Side-chain swaps in a minibinder against TusB

The target was the sulfurtransferase complex subunit TusB from Candidatus Lokiarchaeota. Its site combined a largely hydrophobic helix face, a neighbouring strand and a polar patch around a loop histidine.

Target sequence: MVVQMEKIKKLVYLFGFSTRKSTSINNLYNIVKEQTKDANITVVLIHDGVIGTPKKGVMPTSLNLLLNLPIAVFAMTPDLLARGIDPDSVDTRIRCIEYDVLVDILAQTPKIASWM

Starting binder, 78 residues: SKKEIYKEMIKQLKIFRRYFEKLTKLKNKKQYIVDNSSSSKAVKSAKKEIEILNKLAKDSFESFLEVFSKLVKKYLNQ

This is the structural model for those sequences.
């Protein structure tokens, strides 16, 4: 018999601090690591939070650890372009999105947390 | 209508993003002064302005979340 675990809640984190500032992204990683055990976690990288996402650069350690968790991670294409980052250069574990997808994500999730 | 509320949610995200990017550009200009100016008066003034911009950004984001959360609830109740 296969037992499927039903997650109790959905959480979306909007993360806007530069991932090169290790304290903020490390704190997010440690919290999400524990929460993913009983919640469906989505992280949307916005604003300066899109820094460090290219696959061929030096990715911050805590961001790489976050990307190895069983979570969905998105980055806002407008924020990438504003910072001179080609969306096609972004690590494949991160899906680059526009506003319509962001609205869909936020509307489907009853709890939104900010990490600005 | 649900479609009209959805369009308003997109509009609010775009407005917030444009405003937040303006604050970031201002912070970057002041940060350049902090990093490159030899005038201690100019550096001290720029640091104070960055603190004001950081508080404004935080307060603006909290205000945005309050408005946006109401739109989400309205959308889901349609």
């Amino acid at each position: 018999m296969v037992v499927q675990m039903e997650k109790i809640k959905k959480l979306v984190y909007l993360f806007g601090f530069s991932t090169r500032k290790s304290t903020s992204i490390n704190n997010l990683y440690n919290i999400v690591k524990e929460q993913t055990k009983d919640a469906n976690i989505t992280v949307v990288l916005i604003h300066d939070g899109v820094i460090g996402t290219p696959k061929k650069g030096v990715m911050p350690t805590s961001l790489n650890l976050l990307l190895n968790l069983p979570i969905a991670v998105f980055a806002m294409t407008p924020d990438l372009l504003a910072r001179g980052i080609d969306p096609d250069s972004v690590d494949t574990r991160i899906r680059c999105i526009e506003y319509d997808v962001l609205v869909d994500i936020l509307a489907q999730t009853p709890k939104i947390a900010s990490w600005m | 209508s649900k479609k009209e509320i959805y369009k308003e949610m997109i509009k609010q995200l775009k407005i917030f993003r444009r405003y937040f990017e303006k604050l970031t550009k201002l912070k970057n200009k002041k940060q350049y002064i902090v990093d490159n100016s030899s005038s201690s008066k100019a550096v001290k003034s720029a640091k104070k302005e960055i603190e004001i911009l950081n508080k404004l950004a935080k307060d603006s984001f909290e205000s945005f979340l309050e408005v946006f959360s109401k739109l989400v609830k309205k959308y889901l109740n349609q």

At the start, the binder's first helix lay across target Tyr99, Leu102 and Val103 and reached His47, Asp79 and Arg83. Its second helix covered target Leu106, Ala107, Ser114 and Met116. All structures and changes in binding were computed, not measured. Each variant was made from the best design so far, called the parent, and compared with it.

1. Swapping binder Phe20 to Tyr made for a far better predicted binder. Both rings rested against target His47 and Met116 from the first helix, but tyrosine added a hydrogen bond to the Met116 backbone. That bond may have helped, as may new packing of binder Arg17 on target Met76 and binder Phe64 on target Leu106. This variant became the parent.

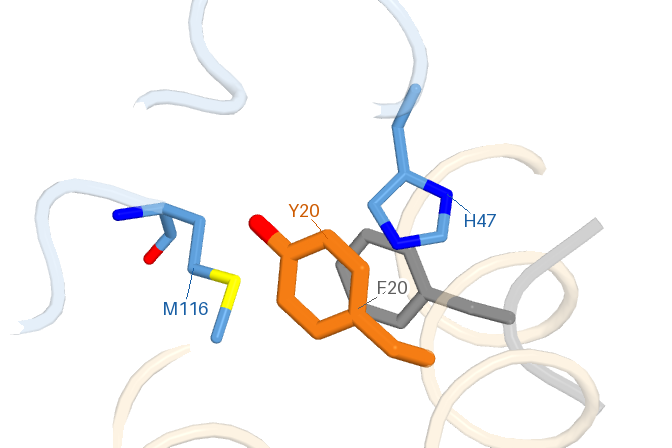
Binder Phe20 to Tyr, with the old side chain in gray, the new one in orange, and target His47 and Met116 in blue. Here and below, any dashes link polar atoms that lie close in one sampled model; the description keeps to bonds found in a majority of the models.

2. The variant combining binder Arg17 to Asn and Thr24 to Asn outperformed the parent in predicted binding. On the first helix, position 17 gave up its salt bridge to target Asp79, its hydrogen bond to Tyr99 and some packing, but stayed against Tyr99 and gained a hydrogen bond from its backbone to His47. Asn24 hydrogen-bonded to target Asp48, which threonine had only grazed. Neither swap could be credited alone, and both were carried forward.

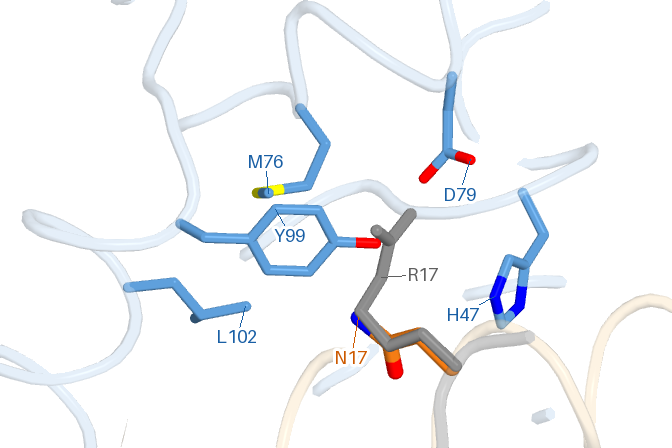
Binder Arg17 to Asn, with target His47, Met76, Asp79 and Tyr99.

3. With binder Phe61 changed to Thr, the modelled complex held about as tightly as the parent's. The phenylalanine, on the second helix, had leaned on target strand residues Ile112 and Ser114, whereas threonine just brushed Ser114. Since the ring could go without a clear cost, it probably contributed little. The parent stayed as it was.

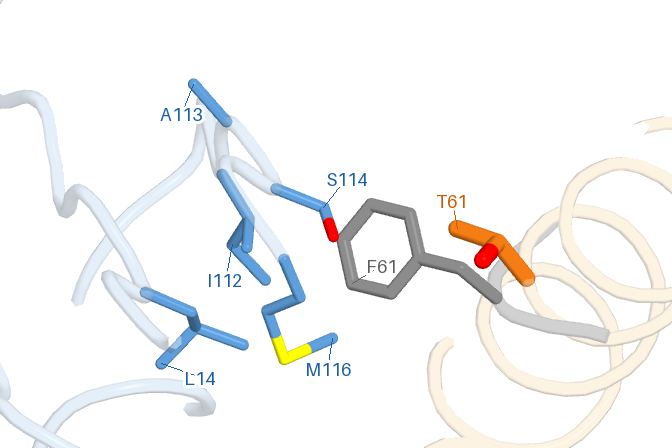
Binder Phe61 to Thr beside target Ile112, Ala113, Ser114 and Met116.

4. When binder Leu13 to Met was tried, computed binding held about steady. Methionine reached from the first helix to the same target residues, Tyr99, Leu102, Val103 and Leu106, while some second-helix contacts shifted or dropped away. A flexible hydrophobic chain apparently served this patch as well as leucine did, and Leu13 was retained.

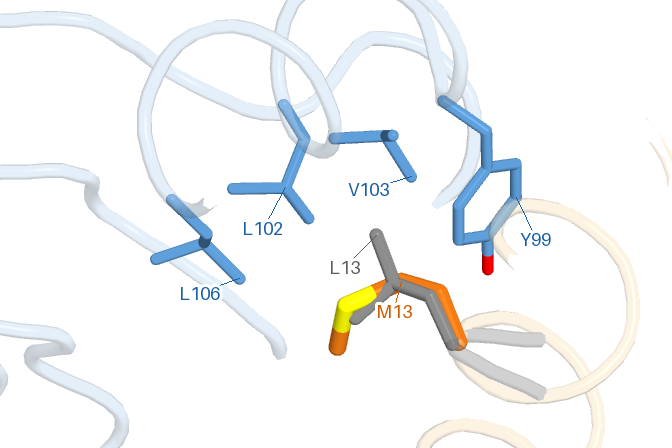
Binder Leu13 to Met among target Tyr99, Leu102, Val103 and Leu106.

5. Changing binder Tyr20 to Ile gave a better binder in the prediction. Isoleucine kept the packing against target His47 and Met116, and binder Phe61 picked up target Ala113. The tyrosine no longer showed its hydrogen bond in this parent, so there was none to lose. The position evidently did not require a ring, and a compact branched chain may have fitted more comfortably. Ile20 was carried forward.

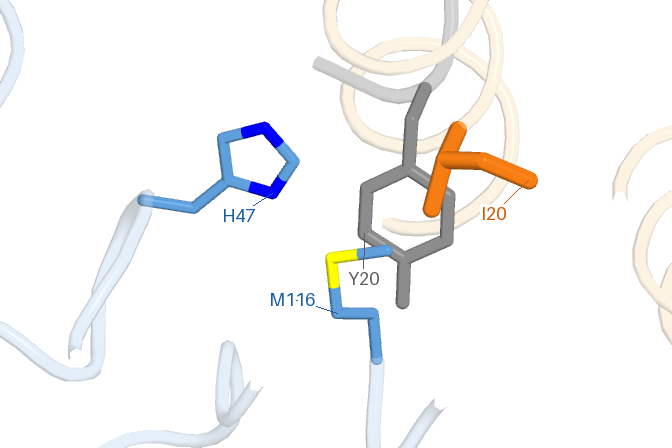
Binder Tyr20 to Ile next to target His47 and Met116.

6. The binder Val72 to Ala variant roughly matched the parent in modelled binding. Both side chains touched target Ala107 from late in the second helix. A single methyl group seemed enough for that small contact, and the parent kept Val72.

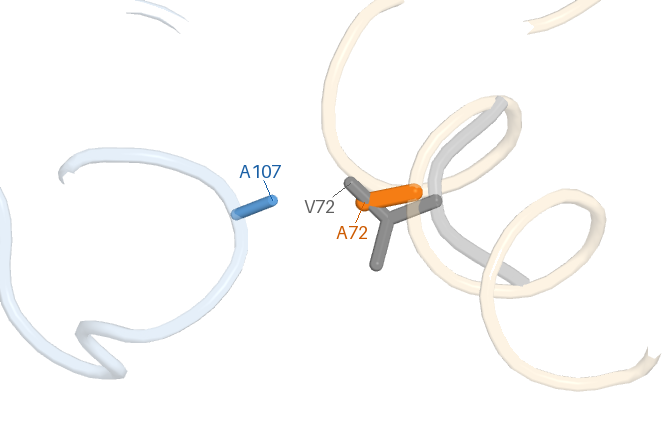
Binder Val72 to Ala beside target Ala107.

7. With binder Glu21 swapped to Asn, the complex was predicted to hold less tightly than the parent's. This first-helix glutamate had formed a salt bridge with target Arg83 while sitting near the like charge of Asp79. Asparagine hydrogen-bonded to both, but the salt bridge was probably worth more than those bonds and the relief from repulsion. Binder Leu13 also lost target Leu106, and binder Asn17 lost its backbone bond to target His47. Glu21 stayed.

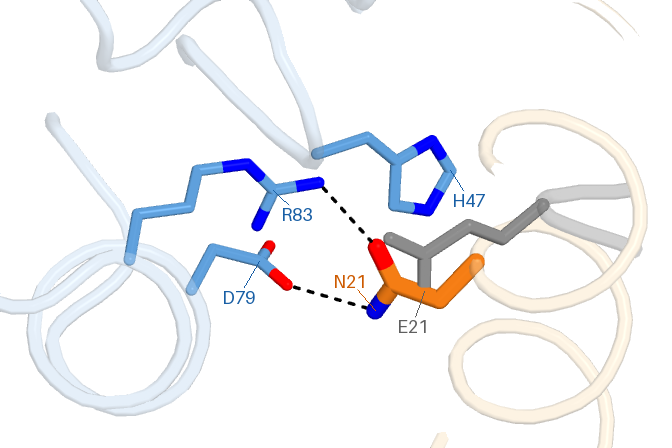
Binder Glu21 to Asn, with target His47, Asp79 and Arg83.

8. Binder Asn24 to Ile was tried, and computed binding dropped sharply. In this parent the asparagine only grazed target Met116, and isoleucine made similarly faint contact with Gly16 and His47. The contacts did not explain so large a loss, though a hydrophobic side chain may have been ill suited to this polar edge of the site. Asn24 was kept.

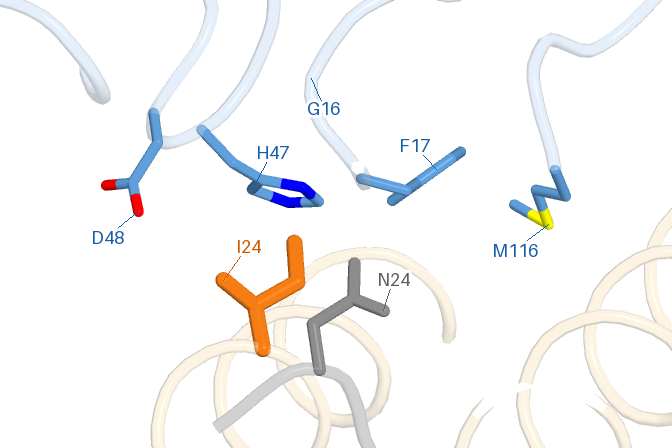
Binder Asn24 to Ile near target Gly16, His47, Asp48 and Met116.

9. Swapping binder Leu13 to Val made for an essentially unchanged binder in the model. Although shorter, valine still met target Tyr99, Leu102, Val103 and Leu106. The patch appeared to allow some latitude in the length of an aliphatic chain. The parent was not replaced.

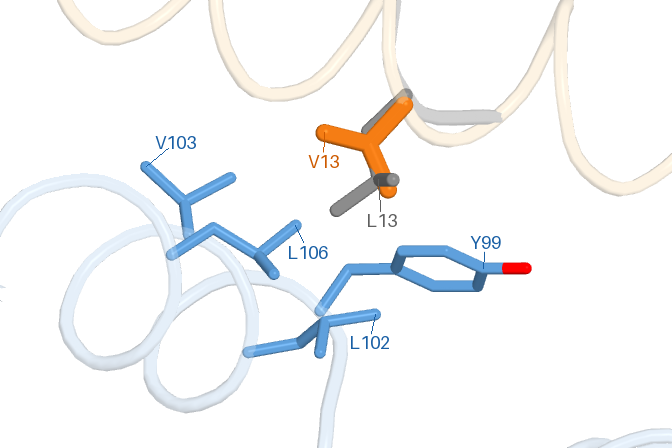
Binder Leu13 to Val among target Tyr99, Leu102, Val103 and Leu106.

10. The variant pairing binder Leu13 to Ile with Leu65 to Arg fell short of the parent in predicted binding. Isoleucine kept leucine's partners on the target helix. On the binder's second helix, Leu65 had rested on target Ile112, which arginine hardly reached. Trading that hydrophobic contact for a charge was the likelier cause, since position 13 had tolerated methionine and valine, but neither swap was tested alone. Both were dropped.

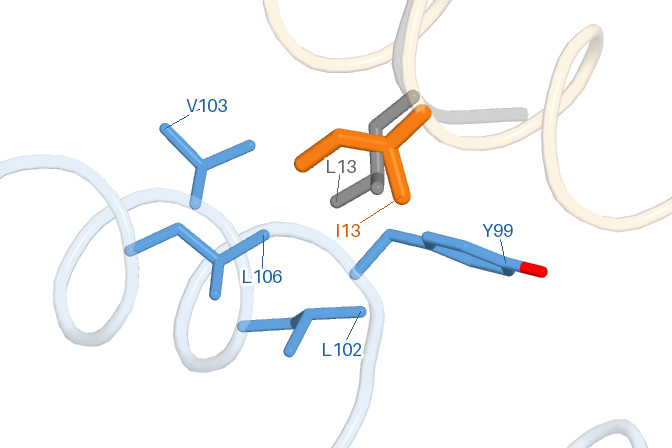
Binder Leu13 to Ile, with target Tyr99, Leu102, Val103 and Leu106.

11. With binder Asn17 changed to Glu, the computed complex was about as tight as the parent's. Glutamate preserved the backbone hydrogen bond to target His47 and the bond to Tyr99. It added packing against His47 but brought a negative charge near target Asp79, and the two effects may have cancelled. The swap was not adopted.

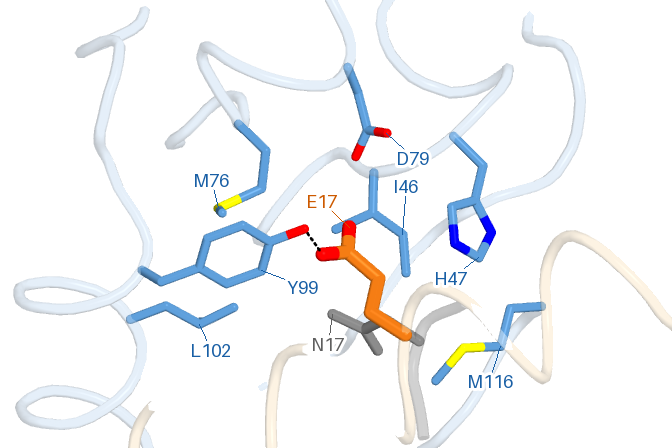
Binder Asn17 to Glu, with target His47, Asp79 and Tyr99.

12. When binder Leu13 to Phe was tried, modelled binding fell. The ring still touched target Tyr99, Leu102 and Leu106 but lost Val103. Nearby, binder Asn17 lost its hydrogen bond to target Tyr99 and changed how it bonded to His47. A rigid ring was probably too bulky for a spot that had accepted methionine and valine. Leu13 remained.

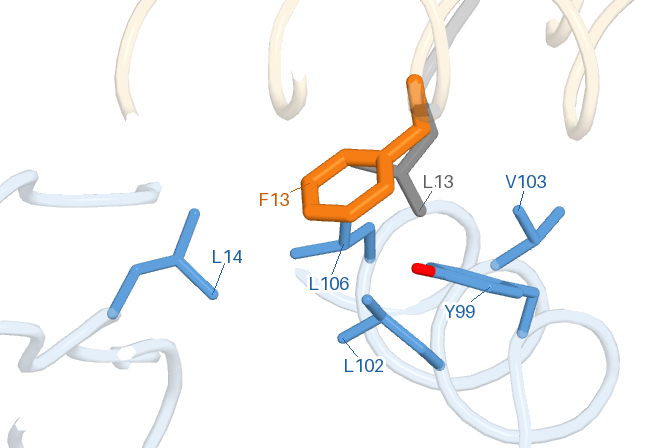
Binder Leu13 to Phe among target Tyr99, Leu102, Val103 and Leu106.

13. Changing binder Ile10 to Tyr made for a far worse predicted binder. This first-helix isoleucine had sat against target Asp100 and Val103, and tyrosine kept both while adding Tyr99. Elsewhere, binder Tyr6 stopped packing against target Asp100, and binder Phe68 left target Ala107. The larger side chain may have disturbed how both helices were seated. Ile10 was retained.

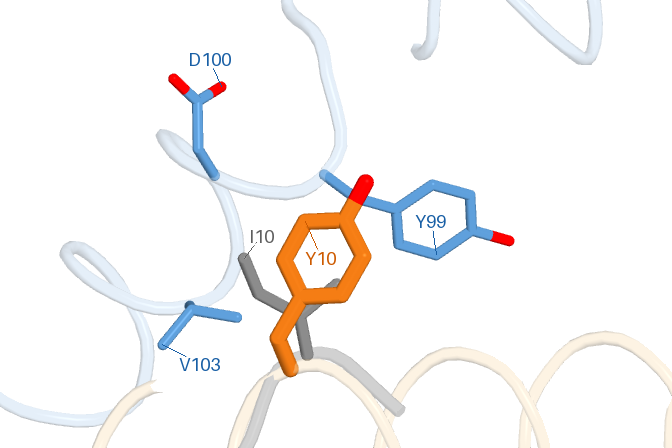
Binder Ile10 to Tyr beside target Tyr99, Asp100 and Val103.

14. The binder Asn17 to Leu variant surpassed the parent in computed binding. Leucine gave up the hydrogen bond and packing with target Tyr99, kept the backbone bond to His47 and settled against that histidine. Glutamate had also reached His47 without a gain, so leucine's advantage may have been covering it without placing a like charge near target Asp79. This variant became the parent.

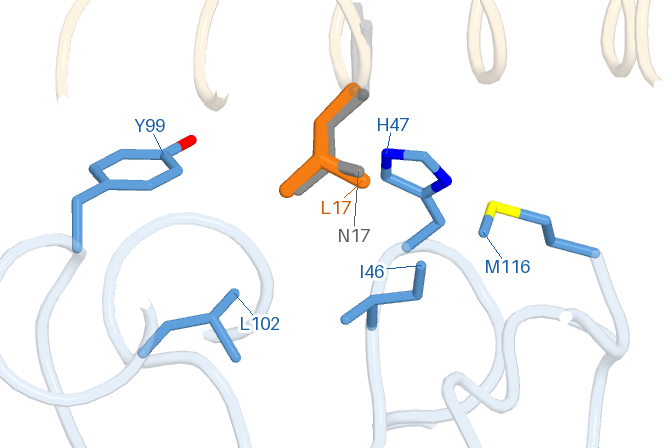
Binder Asn17 to Leu, with target Ile46, His47, Tyr99 and Leu102.

15. With binder Ile10 swapped to Leu, the complex was expected to hold about as tightly as the parent's. Leucine kept target Asp100 and Val103 and reached Tyr99, while binder Tyr6 lost packing against target Asp104 and binder Leu13 lost target Tyr99. Tyrosine had touched the same residues at great cost, which suggested that size and shape mattered here. Ile10 stayed.

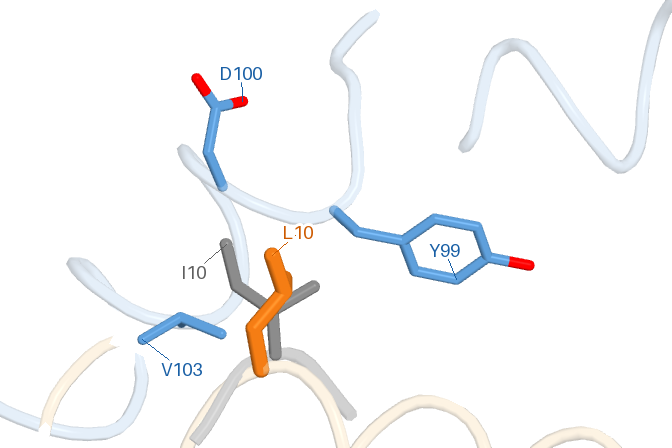
Binder Ile10 to Leu beside target Tyr99, Asp100 and Val103.

16. Binder Asn24 to Lys was tried, and predicted binding stayed about level. Asparagine had only skimmed target His47 and Met116. Lysine lay against both and hydrogen-bonded to His47 and the target Gly16 backbone, but binder Leu17 lost its packing against His47. That loss, or the cost of ordering a long flexible chain, may have offset the new bonds. Asn24 was kept.

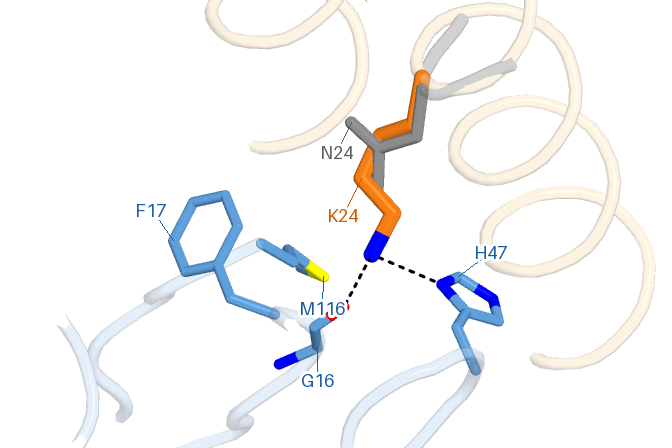
Binder Asn24 to Lys near target Gly16, His47 and Met116.

The best design overall was variant 14, which differed from the start by Arg17 to Leu, Phe20 to Ile and Thr24 to Asn. It was predicted to bind far better than the starting binder, and its interface was modelled with confidence.

Final binder: SKKEIYKEMIKQLKIFLRYIEKLNKLKNKKQYIVDNSSSSKAVKSAKKEIEILNKLAKDSFESFLEVFSKLVKKYLNQ

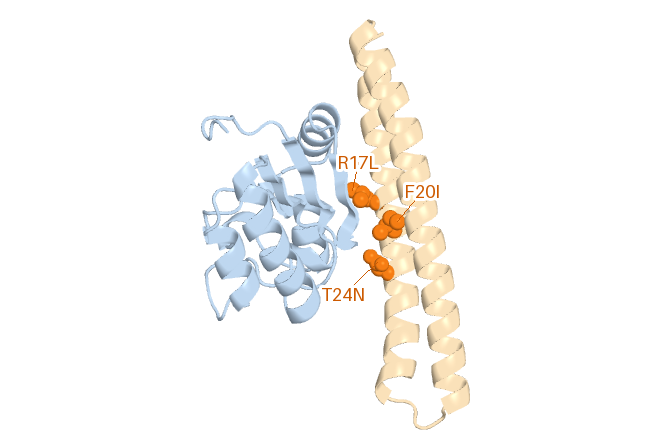
The whole final complex, with the target in pale blue, the binder in pale orange and the side chains that differ from the start as orange spheres.

Overall, the predictions favored moderately sized hydrophobic side chains along the binder's first helix. Against the target helix running through Tyr99 and Leu106, that meant isoleucine or leucine at position 10 and leucine, methionine or valine at 13. Around target His47 and Met116, they favored leucine at 17 and isoleucine at 20. Beside these, they preferred glutamate at 21, paired with target Arg83, and a polar residue such as asparagine or lysine at 24.

On the binder's second helix, Phe64, Leu65 and Phe68 together covered target Val103, Leu106, Ala107 and Ile112, though none was changed alone, while positions 61 and 72 tolerated smaller residues. The predictions argued against aromatic rings at 10 and 13, isoleucine at 24, giving up the salt bridge at 21 and, less certainly, arginine at 65.